A protein surface built from β-strands poses a mixed chemical problem: a binder has to cover nonpolar side chains while compensating the charged and polar groups that it takes out of water. The target here was a carboxypeptidase regulatory-like domain-containing protein from Bacteroidota, and the binder was a 122-residue nanobody. All structures and outcomes below were computed and remain untested by experiment.

Target sequence: MKNMKMTVLALGVMTAGLFAFKGLETGSIKGTVTPADGAVKAWALSATDTLKADIMNGAFEIVNVKPGDYRLIIEAKAPYKSTAKDGVSVKDAQPTDVGEIKLDQ

Starting nanobody: QWQLVESGGGLVQAGGSLRLSCTASGFTVSKVLMGWYRQTAGNEREWVAFIYPFGLLDYADSVKGRFTISRDNAKNTVYLQMNSLKPEDTAVYYCAALDEGYPGSGRAKTYWGQGTPVTVSS

Predicted structure:
């Protein structure tokens, strides 16, 4: 169990039974922000999990997202306000595209 | 290693106030996205408020104008001031620290306190 700090990654070839933990396929959450330099990071928060990605040239993709429902947080920088989008559902290994997020001041 | 200890919960009448505290050890609260979640019986935890490393604040719509998140870096402590409490605010409140990891990791890990119960009576 010492190697089981991560839920989805196990190399268990040396055991006679199953398995690495491959029971969860992961997807992603992607989108853009406007203006492109108004935010620095995107976060995806669920009851059990927290993921992040830097926003580069107004684009982000949060990877290794387990299926579930997420709150997406866009960490803005002044003068823009951080914003959130509820109800971001990740179903499987496909990207979930949240589209363009326009930042307010 | 990273530990969070909440305090300040209790029983209060509607319209009253409570201040929750979350003291951190193993890391510096000003370098981490800190927040509060709450959980009512039979429901998933829901976020309440965040304070970002550079000081921006974010609140759930249900608590805007009533709750204030803050931090005291000298005490390595984050606070949630809860005013104008309603029976709907009854929950177990959890402090959370969202570890960004090292650049390129892609994955933050959430550290939770044990929770502090808040009951708002009508």
């Amino acid at each position: 169990m010492k190697n089981m700090k991560m839920t989805v990654l196990a190399l268990g070839v040396m055991t006679a039974g199953l398995f690495a933990f491959k029971g969860l396929e992961t997807g992603s959450i992607k989108g853009t922000v406007t203006p492109a330099d108004g935010a620095v990071k995107a976060w995806a928060l669920s009851a059990t999990d927290t993921l992040k990605a830097d926003i580069m040239n107004g684009a982000f993709e949060i990877v290794n997202v387990k299926p579930g429902d997420y709150r997406l947080i866009i960490e803005a920088k002044a003068p823009y306000k951080s914003t959130a989008k509820d109800g971001v559902s990740v179903k499987d290994a496909q990207p979930t595209d949240v589209g363009e997020i326009k930042l307010d001041q | 290693q990273w530990q969070l200890v909440e305090s300040g919960g209790g029983l209060v009448q509607a319209g009253g106030s409570l201040r929750l505290s979350c003291t951190a050890s193993g890391f510096t609260v000003s370098k981490v996205l800190m927040g509060w979640y709450r959980q009512t019986a039979g429901n998933e935890r829901e976020w309440v408020a965040f304070i970002y490393p550079f000081g921006l604040l974010d609140y759930a719509d249900s608590v805007k104008g009533r709750f204030t998140i803050s931090r005291d870096n000298a005490k390595n402590t984050v606070y949630l001031q809860m005013n104008s409490l309603k029976p709907e605010d009854t929950a177990v409140y959890y402090c959370a620290a969202l570890d960004e990891g090292y650049p390129g990791s892609g994955r933050a890990k959430t550290y939770w306190g044990q929770g502090t119960p808040v009951t708002v009576s009508s």

Residues are numbered sequentially along each chain, not by an antibody scheme. Each variant was made from, and compared with, the best design so far, called the template.

## Variant 1: L98D/A108V

In silico, L98D/A108V in CDR3 raised affinity for the target. The starting nanobody had no reliable binding geometry, whereas this variant settled into one. Binder Asp98 hydrogen-bonded to target Thr50, and binder Val108 paired backbones with Thr50 while resting against it and target Lys52. Aspartate offers an acceptor that leucine lacks, and valine favors an extended backbone, so either could have helped. Both were carried forward.

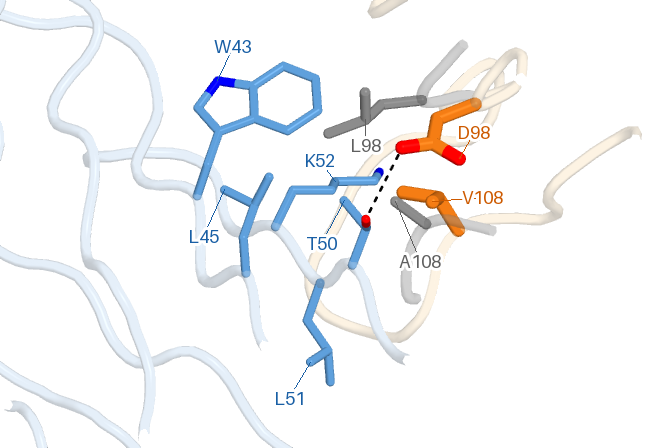
L98D/A108V near target Thr50, Leu51 and Lys52, with old side chains gray, new ones orange and target residues blue. In every panel, a dashed line is a polar contact in that particular model; the text goes by what most predictions agree on, which may be fewer bonds.

## Variant 2: G106P

The G106P variant was predicted to engage the target less strongly than the template did. Gly106 in CDR3 had made a main-chain hydrogen bond with the backbone of target Lys52, and with proline the binder could not be placed reliably. Proline has no amide hydrogen and restricts backbone angles, either of which may have spoiled that pairing.

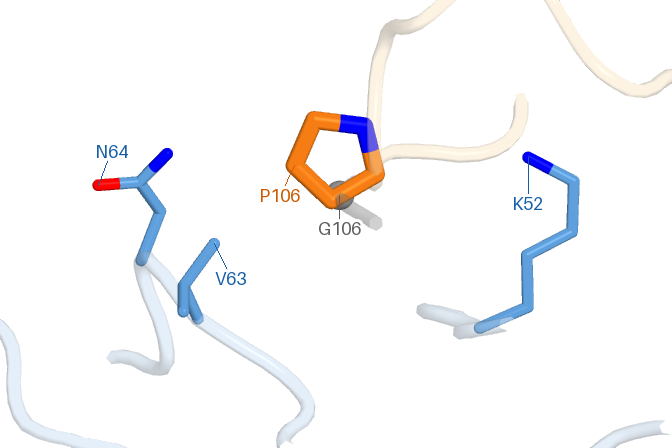
G106P beside target Lys52, Val63 and Asn64.

## Variant 3: L33V/L56F/E100Q

Applied to the template, L33V/L56F/E100Q disfavored modelled binding. Binder Leu33 had touched target Trp43, binder Leu56 had met target Ile73, and binder Glu100 had formed a salt bridge with target Lys41. The variant had no convincing docked arrangement. Neutralizing the glutamate was a plausible cause, but could not be separated from the two changes in hydrophobic shape.

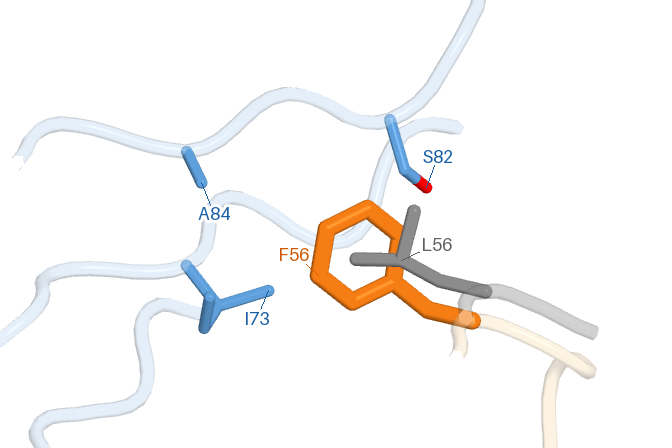
L56F with target Ile73, Ser82 and Ala84.

## Variant 4: L56Y

By computation, L56Y left affinity about the same. The CDR2 tyrosine kept leucine's contact with target Ile73 and also reached Ser82. Elsewhere, binder Tyr52 gained contact with target Trp43, and the backbone of binder Ser105 bonded to target Asn64. However, the salt bridge to target Lys41 disappeared, as did backbone hydrogen bonds from binder Tyr102 and Gly104 to target Lys52. Gains and losses apparently cancelled, and the template kept Leu56.

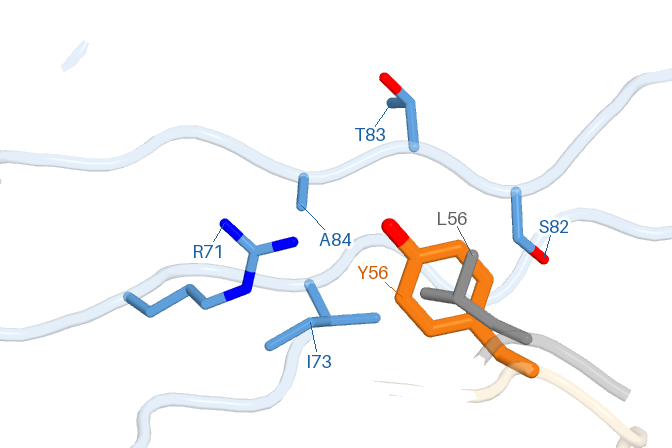
L56Y among target Arg71, Ile73, Ser82 and Ala84.

## Variant 5: S105T

The S105T variant bound less strongly than the template in the model. Ser105 in CDR3 had lain against target Ala53 and hydrogen-bonded to the target backbone at Lys52, Glu61 and Val63. Threonine retained the hydroxyl, yet the binder's placement became uncertain, suggesting that an extra methyl was awkward so close to the main chain.

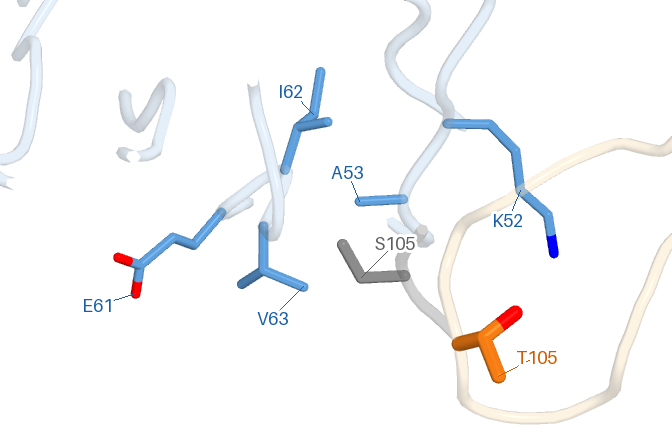
S105T laid onto the template's pose, near target Lys52, Ala53, Glu61 and Val63.

## Variant 6: R107K

R107K was predicted to disfavor binding. Binder Arg107 had rested on target Leu51 and formed a salt bridge with Asp49, although it also lay near the target's positive Lys66. No dependable complex emerged with lysine. It may have retained the repulsion while reproducing arginine's favorable contacts less well.

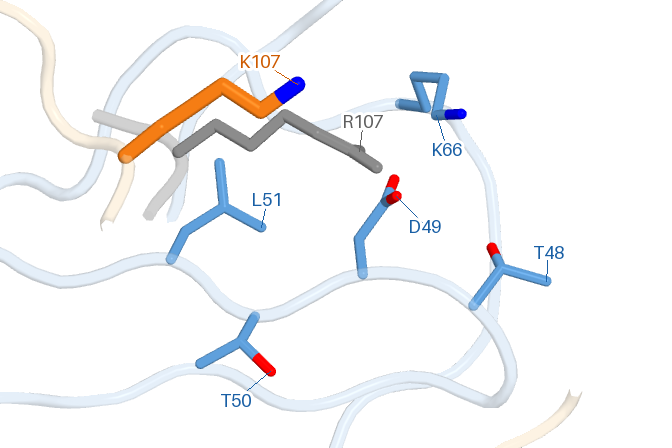
R107K with target Asp49, Leu51 and Lys66.

## Variant 7: F54H

In silico, F54H lowered affinity sharply. Phe54 in CDR2 had covered target Ile73, Glu75 and Ser82, and the histidine variant found no settled position. The smaller, more polar ring was probably a poor cover for the isoleucine and more costly to remove from water.

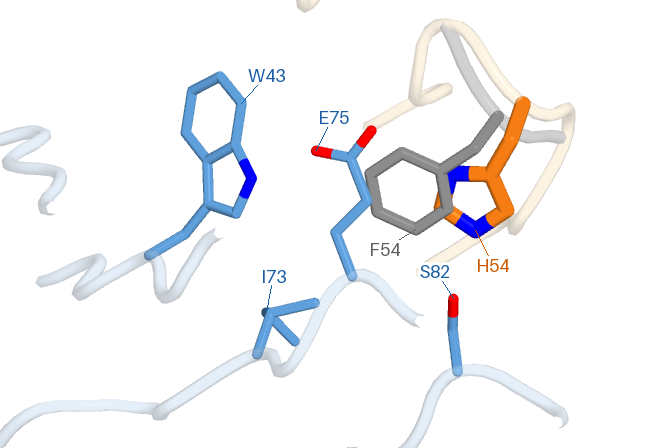
F54H superimposed on the template's pose, with target Trp43, Ile73, Glu75 and Ser82.

## Variant 8: Y52L/E100W

The Y52L/E100W variant was computed to engage the target far less strongly than the template. Binder Tyr52 had contacted target Leu45 and Ile73, while binder Glu100 had lain against target Trp43 and Lys52 and paired with Lys41. The variant lacked a credible binding mode. Putting a bulky, neutral indole beside two lysines seemed the likelier fault, although this pair did not isolate it.

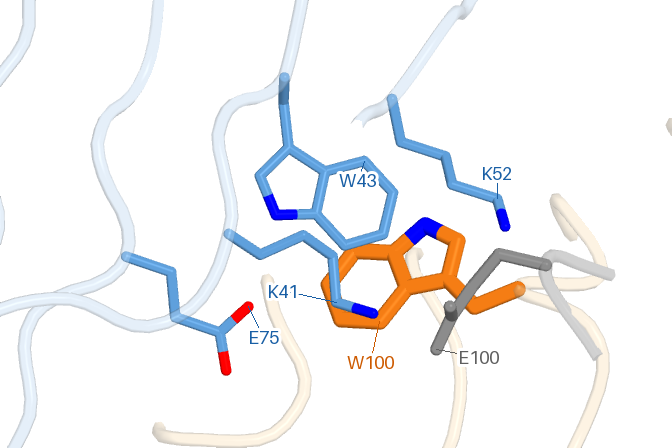
E100W laid onto the template's pose, with target Lys41, Trp43, Lys52 and Glu75.

## Variant 9: V108Y

On the template, V108Y strongly disfavored predicted binding. Binder Val108 had combined backbone pairing at target Thr50 with packing against Thr50 and Lys52, and tyrosine left the complex undefined. The large ring may not have fitted where the two main chains approached each other.

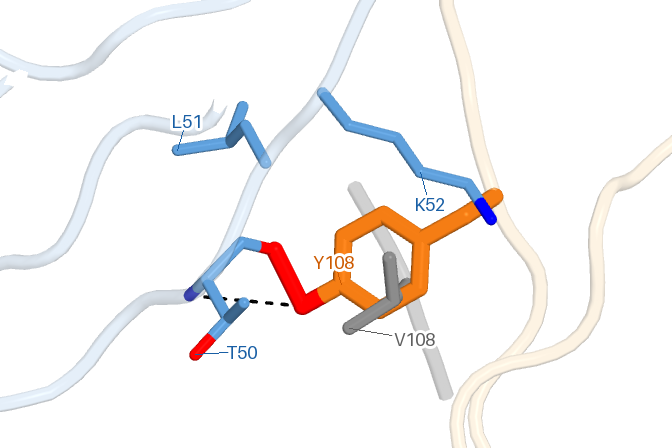
V108Y beside target Thr50, Leu51 and Lys52.

## Variant 10: F54G/V108Q

F54G/V108Q greatly lowered computed affinity. Glycine removed the binder's ring from target Ile73, Glu75 and Ser82, and glutamine replaced the compact valine at target Thr50 with a flexible polar chain. No reliable docking remained. Both changes plausibly cost nonpolar packing, in unknown shares.

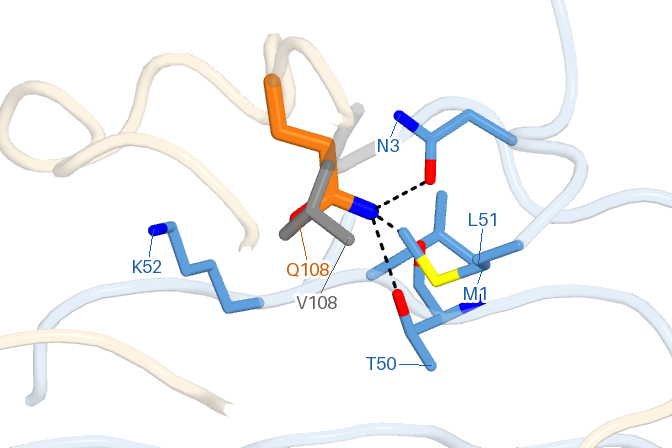
V108Q with target Thr50, Leu51 and Lys52, as well as Met1 and Asn3.

## Variant 11: R107P

The R107P variant engaged the target more strongly than the template did in the prediction. Binder Pro107 kept the contact with target Leu51 and added one with Asn64. The salt bridge to target Asp49 was lost, along with a backbone hydrogen bond from binder Gly104 to target Asp54, but so was the unfavorable approach to target Lys66. Relief of that repulsion and a stiffer CDR3 may have outweighed the losses. This variant became the template.

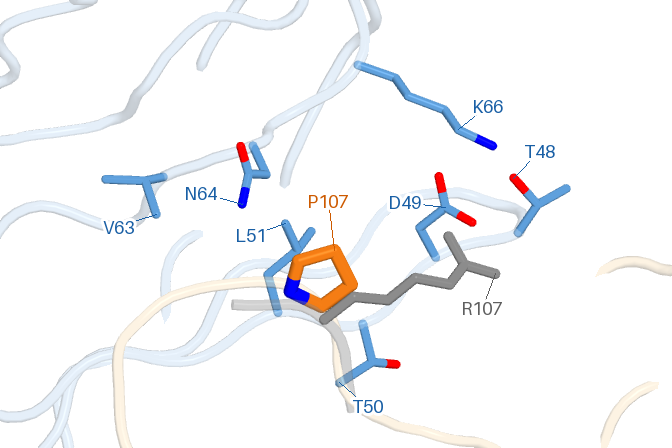
R107P among target Asp49, Leu51, Asn64 and Lys66.

## Variant 12: P107A/V108T

Applied to the new template, P107A/V108T heavily disfavored modelled binding. Binder Pro107 had sat against target Leu51 and Asn64, and binder Val108 against target Thr50; the variant could not be positioned with confidence. Alanine relaxed the backbone, and threonine put a hydroxyl in place of a methyl. Either could have unsettled this stretch of CDR3.

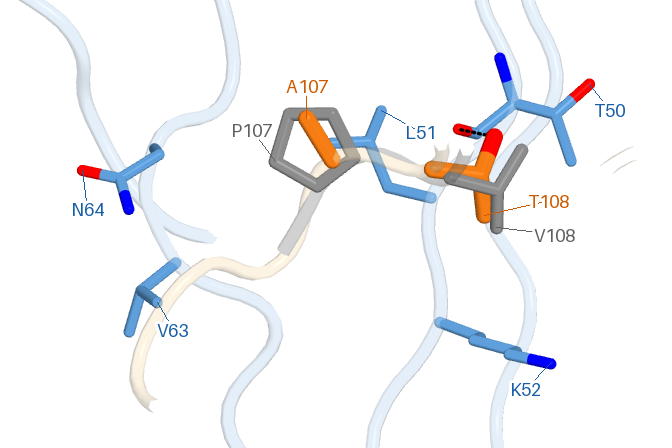
P107A/V108T near target Thr50, Leu51, Lys52 and Asn64.

## Variant 13: L33Q/E100F

In silico, L33Q/E100F reduced affinity by a wide margin. Both original binder residues had touched target Trp43, and no trustworthy complex formed without them. Glutamine made a nonpolar contact polar, while phenylalanine could not pair with target Lys41. Losing Glu100 again accompanied a setback, though again alongside another mutation.

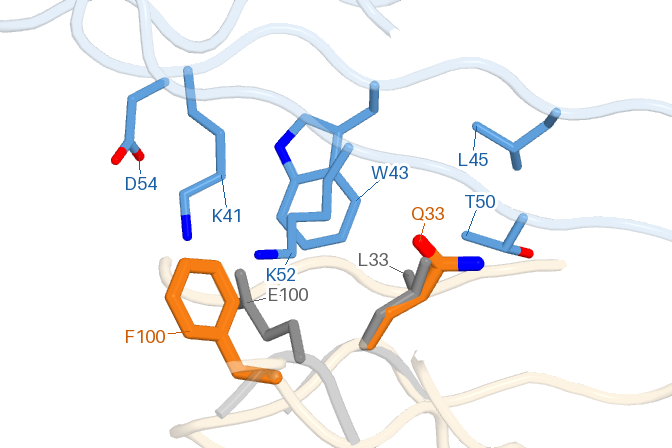
L33Q/E100F overlaid on the template's pose, with target Lys41, Trp43, Leu45 and Lys52.

## Variant 14: Y52L

The Y52L variant was predicted to bind about as strongly as the template. In this template, binder Tyr52 touched target Trp43 and Ile73. Leucine kept only Trp43, but binder Phe50 picked up Ile73 and binder Leu56 reached target Ser82, which perhaps compensated. This tolerance pointed to E100W as the main problem in variant 8, although the templates differed. Tyr52 was retained.

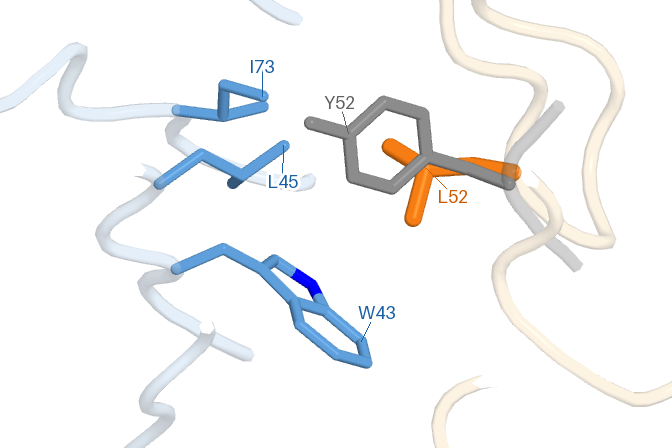
Y52L with target Trp43, Leu45 and Ile73.

## Variant 15: S105V

S105V strongly disfavored binding in the model. Binder Ser105 had nestled against target Ala53 and Val63, hydrogen-bonding to the backbone of Glu61 and Val63. With valine, the binding geometry was unresolved. Valine is branched like threonine but lacks the hydroxyl, so the two results suggested a need for both small size and hydrogen bonding.

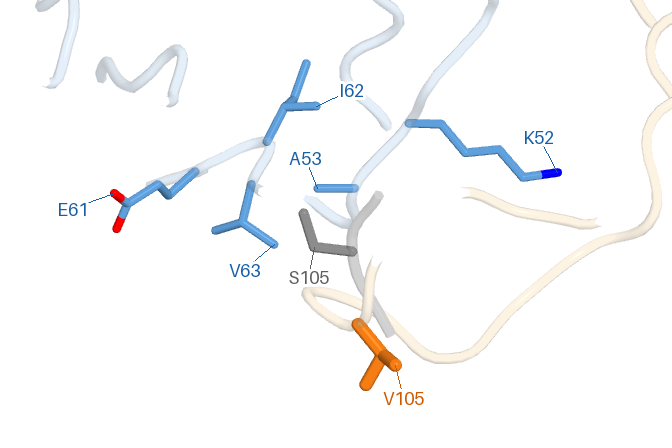
S105V beside target Ala53, Glu61 and Val63.

## Variant 16: F50I/L56H/Y102F

F50I/L56H/Y102F greatly raised predicted affinity. The local changes were modest: binder Ile50 and His56 kept their predecessors' contacts with target Leu45 and Ile73, respectively, and binder Phe102 retained a backbone hydrogen bond to target Lys52 while adding packing against it.

More changed in the nanobody framework, where Glu44 met target Thr48, Glu46 met target Ala47, and Trp47 hydrogen-bonded to the backbone of target Ser46. A smaller residue at binder position 50 may have let this target loop approach, but no mutation could be credited alone. All three were carried forward.

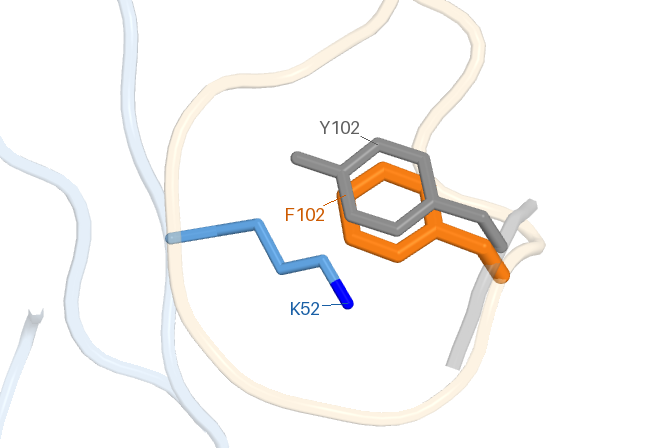
Y102F next to target Lys52.

## Variant 17: Y52F/F54L/S105T

The Y52F/F54L/S105T variant was modelled as engaging the target less strongly than the template. Binder Phe52 kept target Trp43 and Ile73 and added Glu75. Binder Leu54 stayed against Glu75 and bonded to it through its own backbone, but gave up the ring's contacts with target Trp43, Ile73 and Ser82. Binder His56 reached Ser82 instead.

Binder Thr105 kept serine's hydrogen bonds and added one to the backbone of target Lys52, so threonine could be accommodated here. Meanwhile, the framework lost contacts with target Leu45, Ser46 and Ala47. Those losses and the smaller side chain at binder position 54 may explain the decline, and none of the mutations was kept.

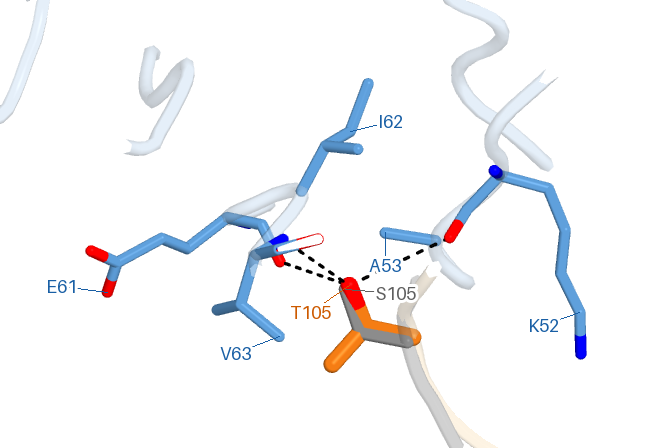
S105T with target Lys52, Ala53, Glu61 and Val63.

## The resulting design

The best design was variant 16, carrying F50I/L56H/L98D/Y102F/R107P/A108V. Its predicted binding was far better than that of the starting nanobody, and its interface was modelled with moderate confidence.

Final nanobody: QWQLVESGGGLVQAGGSLRLSCTASGFTVSKVLMGWYRQTAGNEREWVAIIYPFGHLDYADSVKGRFTISRDNAKNTVYLQMNSLKPEDTAVYYCAADDEGFPGSGPVKTYWGQGTPVTVSS

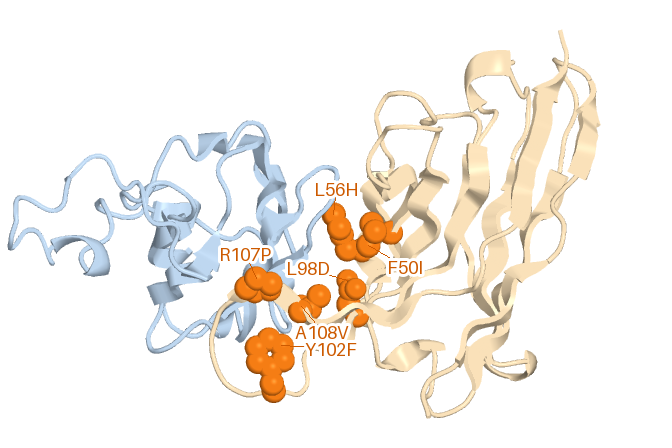
The final complex, with the target pale blue, the binder pale orange and side chains that differ from the start as orange spheres.

## What the target wants

The predictions favor a CDR3 that pairs its backbone with target Thr50 and Lys52. On the binder, that meant a small hydroxyl side chain at Ser105, glycine at 106, proline at 107 and a compact, nonpolar valine at 108. Binder Asp98 supplied a hydrogen bond to target Thr50, and binder Glu100 a countercharge for target Lys41, although neither was tested alone.

They also favor hydrophobic cover for target Trp43, Leu45 and Ile73, with binder Phe54 the best-supported contributor and Leu33 and Ile50 alongside it. Binder positions 52 and 56 tolerated some substitution. Framework contact with target Ser46 to Thr48, and Phe102 packing against target Lys52, accompanied a large predicted gain and appear worth preserving.

The binder changes to avoid, by these predictions, are proline at 106, branching at 105, lysine at 107, a bulky ring at 108 and a smaller or more polar residue at 54. Removing the charge at 100 or making 108 polar also looked unfavorable, on the weaker evidence of combined mutations.